The target was the Cupin 2 conserved barrel domain-containing protein from Candidatus Kaiserbacteria.

Target sequence: MEKHVIVRKGEISEMLASPSNPGKKMFPPFGGFEGQKSAFRLLEDTTVSNSPEIHETEGDLWLCLQGEVQFTCGGTLTEPQEVAPNEISGRAIEGSETMTLHEGDWLWIPPGVAHMHAAEKTTRLIIIKIPGLTKS

Starting minibinder: SFVDEVVSLDTDKEKAAARHEAIIYAHTSEEFKEIFRALNASGLPVRDQIVVTRGLIKNLKDSNLDPALIAELEAKAARLQQ

Structure prediction before any mutation:
Amino acid sequence: MEKHVIVRKGEISEMLASPSNPGKKMFPPFGGFEGQKSAFRLLEDTTVSNSPEIHETEGDLWLCLQGEVQFTCGGTLTEPQEVAPNEISGRAIEGSETMTLHEGDWLWIPPGVAHMHAAEKTTRLIIIKIPGLTKS
Amino acid sequence: SFVDEVVSLDTDKEKAAARHEAIIYAHTSEEFKEIFRALNASGLPVRDQIVVTRGLIKNLKDSNLDPALIAELEAKAARLQQ
């Protein structure tokens, strides 16, 4: 059912050329992903802070394409609640490390690791969702 | 096409994942309202309705959208949990 998909540079460039407004925009579907799931996502955050979360069965491989973004990773998620299958959200993270991704930086977040991120200005990021092929 | 995609899937897990994907790709208050209307017409078990409602609240908050809809969804979640 699923097949290979090519996402061309021009398609991404057109999406990224739009003026930004405060808020969060997640993509896809890109044209080639119609009717199938995509592990490849593009996120545009402008002046937002995303809620702390845990992905129980998937890791996140992040790339900062433009701008900069602060990540908080590790530690313990407070007031956890299920918001989708294997997706936990919480109020805060205690005992974590904070770091800033700049353009070209990569971040790997394993399954089960609490994280959140925030952007003061516009950042554009790639997220690759990787199923837990190796579990600890 | 939240309802259309969900109905065509074969397993409860696949359907739940599709609902989550529709929520995370919503960009506007009107798109979130459309999902909420579909939820209300869905006939889903109460536990699944609670989870979808929480997902809507989280993503509206993360997107800084529609405080009135957030309040309505929070009231729904409270009612469903009793």

All structures and changes in binding described here were predicted by computation, not measured.

## Trial 1: positions 58 and 59

The starting design was the first template, the running best against which edits were compared. Binder Lys58 to Asn was paired with Asn59 to Glu. Lys58 had formed a salt bridge with target Glu53 and rested on Ser51 and Ser89, while Asn59 grazed target Lys24. The pair was predicted to impair binding. Asn58 hydrogen-bonded to target Ser89 and Glu59 paired with Lys24, but the Glu53 bridge disappeared, as did binder Arg54's hydrogen bond to the target backbone. The losses probably outweighed the gains.

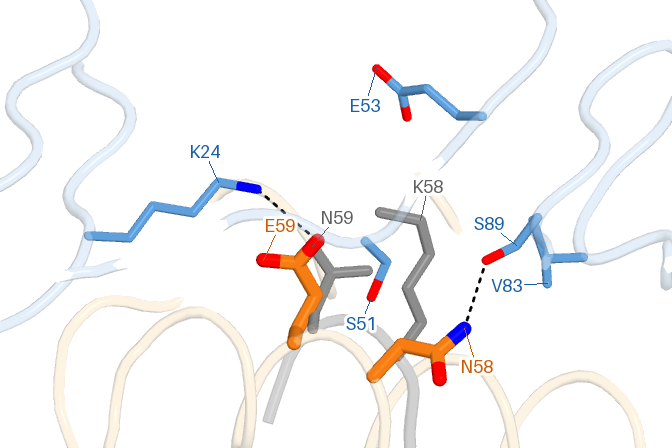
Lys58 to Asn and Asn59 to Glu near target Lys24, Glu53 and Ser89, with old side chains gray, new ones orange and target residues blue. Here and below, any dashes link polar atoms that lie close in one sampled model; the text goes by what most predictions agree on, which may be fewer bonds.

## Trial 2: position 54

Binder Arg54 to Gln replaced a side chain that lay against target Gln81 and Val83 and hydrogen-bonded to the Glu82 backbone. The calculation disfavored it. Glutamine only brushed those residues, likely being too short to reproduce arginine's hold on the strand.

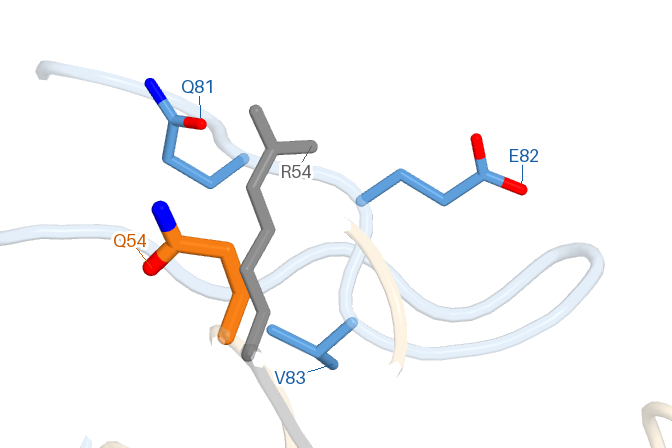
Arg54 to Gln beside target Gln81, Glu82 and Val83.

## Trial 3: position 58

Binder Lys58 to Arg kept the positive charge facing target Glu53. The edit was computed to be unfavorable. Arginine preserved the salt bridge and the packing on both serines, so its own contacts did not explain the result. Binder Arg54 again lost its backbone hydrogen bond, perhaps because the bulkier group shifted their shared helix.

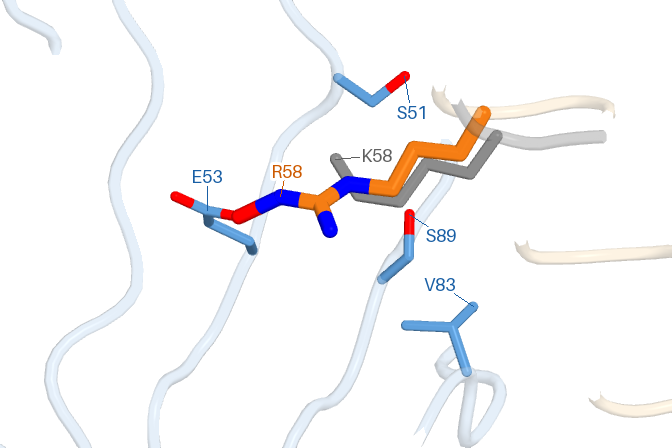
Lys58 to Arg among target Ser51, Glu53 and Ser89.

## Trial 4: position 20

Binder His20 to Leu changed a helix 2 residue that sat against target Ala84 and Glu87. It was predicted to be severely damaging, and no reliable bound arrangement emerged. A purely nonpolar side chain may have suited this partly polar edge poorly.

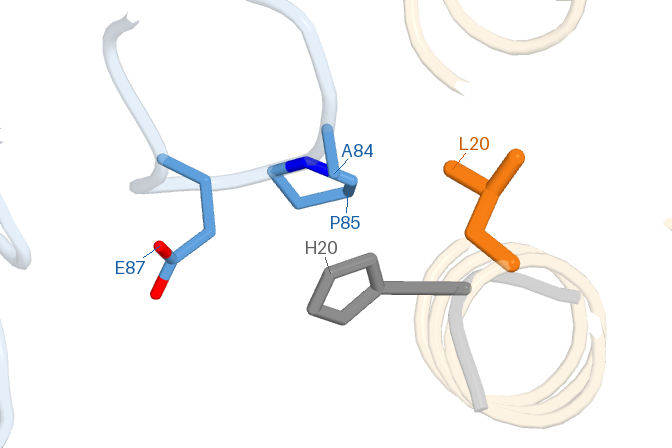
His20 to Leu near target Ala84, Pro85 and Glu87.

## Trial 5: position 55

Binder Gly55 to Ile added a branched side chain where helix 4 just reached target Val83. The calculation strongly disfavored it and could not place the binder with confidence. The helix may have passed too close to the target to leave room for isoleucine.

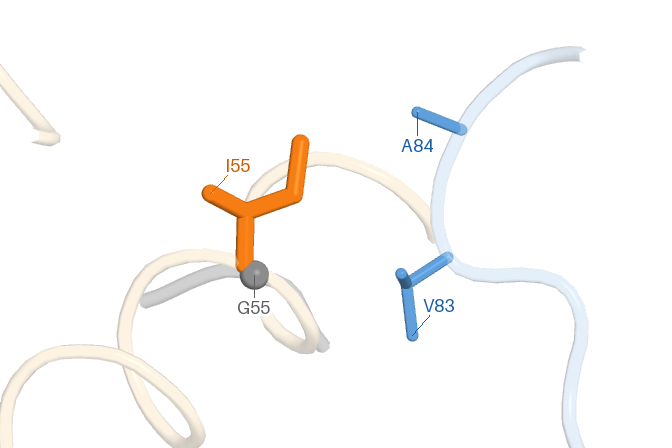
Gly55 to Ile next to target Val83 and Ala84.

## Trial 6: positions 20 and 24

Binder His20 to Leu, facing target Ala84 and Glu87, was combined with Ile24 to Gln, at a residue that lightly touched target Met26 and Arg41. Together they were computed to be highly unfavorable, leaving the docking uncertain. Leu20 had done the same alone, so the glutamine's effect could not be judged.

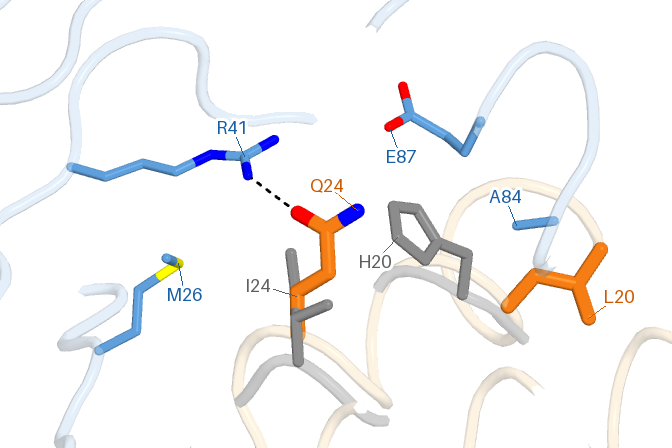
His20 to Leu and Ile24 to Gln near target Met26, Arg41, Ala84 and Glu87.

## Trial 7: position 59

Binder Asn59 to Phe put an aromatic ring where asparagine had skimmed target Lys24. This was predicted to impair binding greatly, and the complex had no dependable geometry. A large nonpolar group plausibly fitted badly beside the charged lysine.

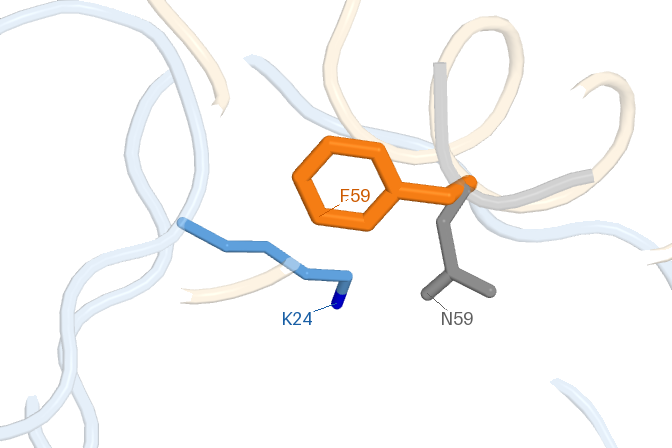
Asn59 to Phe beside target Lys24.

## Trial 8: position 54

Binder Arg54 to Lys retained the charge lying along target Gln81 to Val83. It was predicted to be strongly deleterious. Lysine hydrogen-bonded to Gln81 but lost the packing and the Glu82 backbone bond, and new bonds from binder Asp62 and Ser63 to the target Lys24 backbone did not compensate. Arginine's flat guanidinium group apparently offered more than charge.

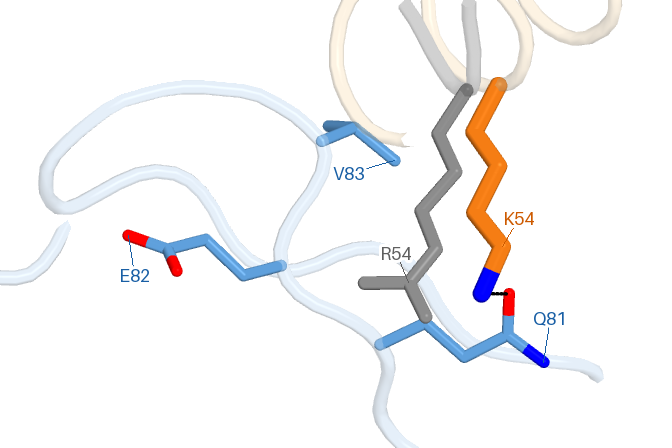
Arg54 to Lys beside target Gln81, Glu82 and Val83.

## Trial 9: positions 51 and 62

Binder Val51 to His came with Asp62 to Tyr. Val51 had rested on target Glu82 and Val83, while Asp62 bridged to target Lys24, touched Asn50 and hydrogen-bonded to Ser51. The calculation heavily disfavored the pair and gave no trustworthy binding mode. Either a polar ring on the packing surface or the loss of the aspartate's network could have been responsible.

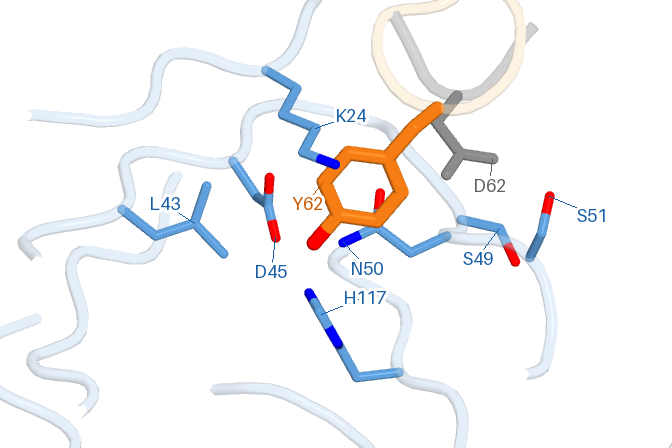
Asp62 to Tyr, laid onto the template's pose, near target Lys24, Asn50 and Ser51.

## Trial 10: positions 25 and 27

Binder Tyr25 to Arg accompanied His27 to Phe. Tyr25 had covered target Met26, Phe27 and Pro28 and hydrogen-bonded to Arg41. His27 had touched target Lys25 and Phe27 and bonded to the Met26 backbone. The combination was predicted to be very damaging, with the binder's position unresolved. Arg25 might have repelled target Arg41, and phenylalanine could not make histidine's hydrogen bond, but neither edit was tested alone.

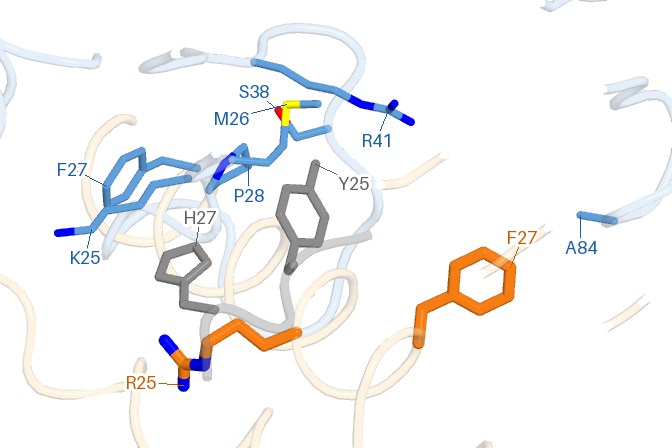
Tyr25 to Arg and His27 to Phe, laid onto the template's pose, near target Met26, Phe27, Pro28 and Arg41.

## Trial 11: position 54

Binder Arg54 to Val put a short nonpolar side chain in place of the one spanning target Gln81 to Val83. It was computed to be very unfavorable. Valine still touched Gln81 and Val83 but could not bond to the Glu82 backbone. All three replacements lacked that bond, suggesting it mattered, though this did not explain why glutamine cost least.

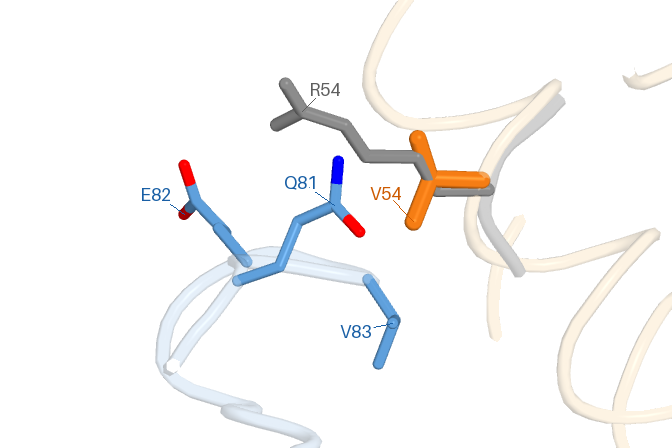
Arg54 to Val beside target Gln81, Glu82 and Val83.

## Trial 12: position 5

Binder Glu5 to Arg reversed a charge on helix 1 that had no lasting contact with the target. The edit was predicted to be beneficial and entered the template. Arg5 also stayed clear of the target. Elsewhere, binder Lys58 no longer sat close to the like-charged target Lys24, and binder His27 left target Phe27. Any benefit was presumably indirect.

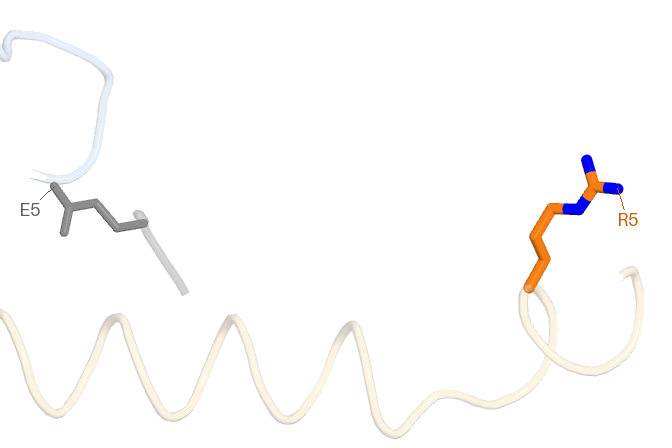
Glu5 to Arg, with the old binder laid onto the new pose and no target residue close enough to draw.

## Trial 13: positions 20 and 24

Binder His20 to Val and Ile24 to Glu altered the residues facing target Ala84 and Glu87, and Met26 and Arg41, respectively. The pair was predicted to be highly deleterious, and no convincing complex formed. Valine may have shared leucine's drawback at position 20, although a charge beside target Met26 could also have contributed.

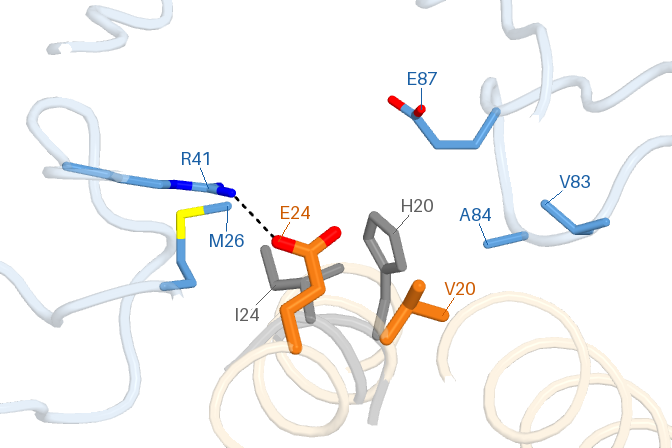
His20 to Val and Ile24 to Glu near target Met26, Arg41, Ala84 and Glu87.

## Trial 14: position 20

Binder His20 to Asn placed a small amide where the ring had met target Ala84 and Glu87. It was predicted to be neutral, and the template kept histidine. Asn20 touched only Ala84, while binder Ile24, Val51 and Arg54 gained packing on the target. Set against leucine, this suggested that polarity mattered more here than the ring.

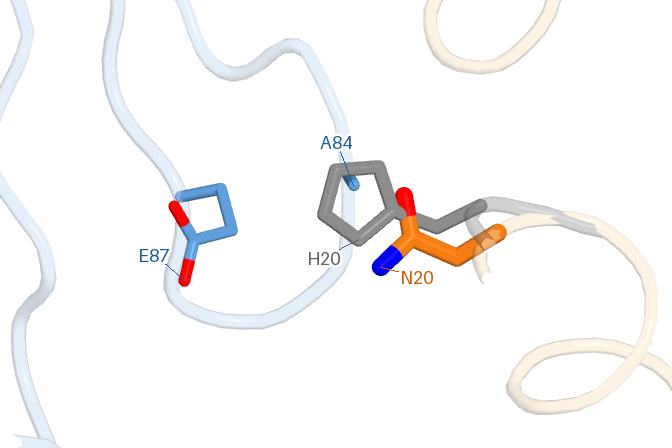
His20 to Asn beside target Ala84 and Glu87.

## Trial 15: positions 7 and 51

Binder Val7 to Ala, away from the interface, was paired with Val51 to Leu, which lay against target Glu82 and Val83. The calculation favored the pair, and both edits joined the template. Leu51 kept those contacts, Ala7 made none, and binder Arg54 gained packing on target Val83. The longer leucine may have fitted the strand more snugly, but the two contributions were not separated.

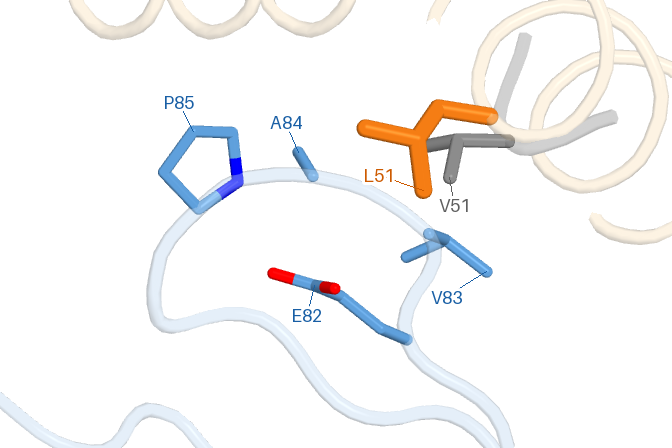
Val51 to Leu against target Glu82, Val83 and Ala84.

## Trial 16: position 58

Binder Lys58 to Leu removed an amine that, in this template, bridged to target Glu53 and hydrogen-bonded to Ser51, with the side chain resting on Ser89. The edit was predicted to be deleterious. Leucine touched both serines but made no polar bonds. Given the arginine result, this site seemed to need lysine's shape as well as its charge.

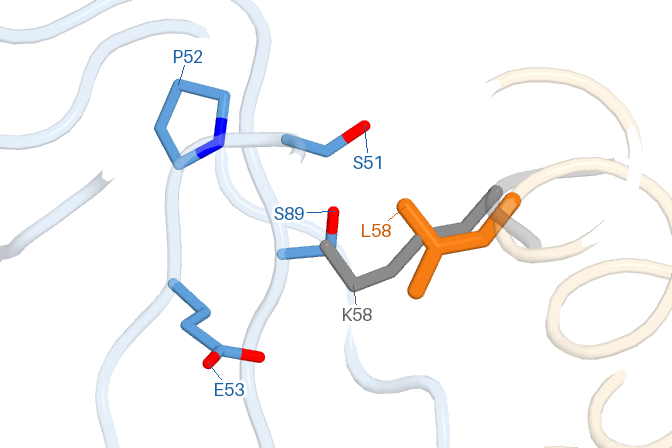
Lys58 to Leu among target Ser51, Glu53 and Ser89.

## Trial 17: position 19

Binder Arg19 to Leu changed a helix 2 residue with no persistent target contact. It was predicted to improve binding and was kept. Leu19 likewise stayed off the target, while binder Lys58 lost a hydrogen bond to target Ser51 and again approached Lys24. The contacts did not explain the gain.

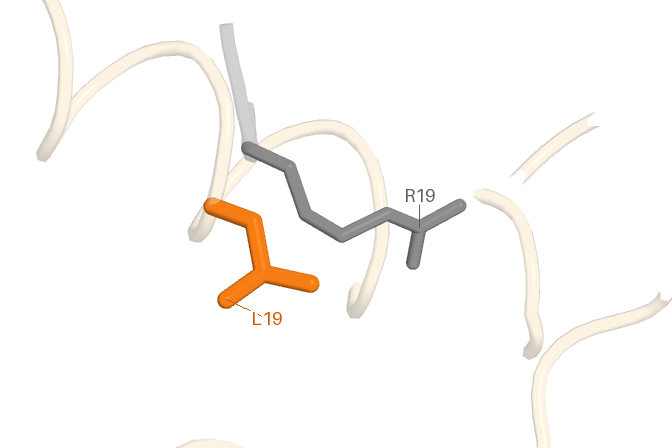
Arg19 to Leu, with no target residue close enough to draw.

## The resulting design

The best design carried Glu5 to Arg, Val7 to Ala, Arg19 to Leu and Val51 to Leu. It was predicted to bind far better than the start, with a confidently modelled interface.

Final sequence: SFVDRVASLDTDKEKAAALHEAIIYAHTSEEFKEIFRALNASGLPVRDQILVTRGLIKNLKDSNLDPALIAELEAKAARLQQ

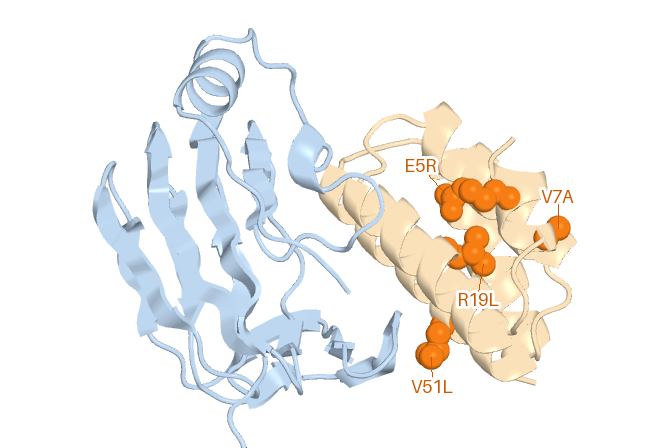
The final complex, with the target pale blue, the binder pale orange and side chains that differ from the start as orange spheres.

Along the target stretch from Gln81 to Ala84, the predictions favored binder Arg54 for its packing and backbone hydrogen bond, beside a nonpolar residue at 51, leucine in the best design. Binder Arg47, never edited, paired with target Glu82. At the polar patch, the preference was for binder Lys58 against target Glu53, with Asn59 bonding to target Lys24 and Asp62 to target Ser51.

On helix 2, the calculations favored a polar residue, histidine or asparagine, at 20 against target Ala84. Binder Ile24 rested on target Met26 and Arg41, Tyr25 covered target Met26 through Pro29, and His27 in the following loop touched target Lys25. These three, like Asp62, were edited only in pairs, so their individual requirements remained uncertain.

The predictions argued against replacing binder Arg54 or Lys58, even with the same charge, against nonpolar residues at 20, and against bulky nonpolar groups at 55 or 59. They also supported exploring beyond the interface, since three of the four retained edits made no steady contact with the target.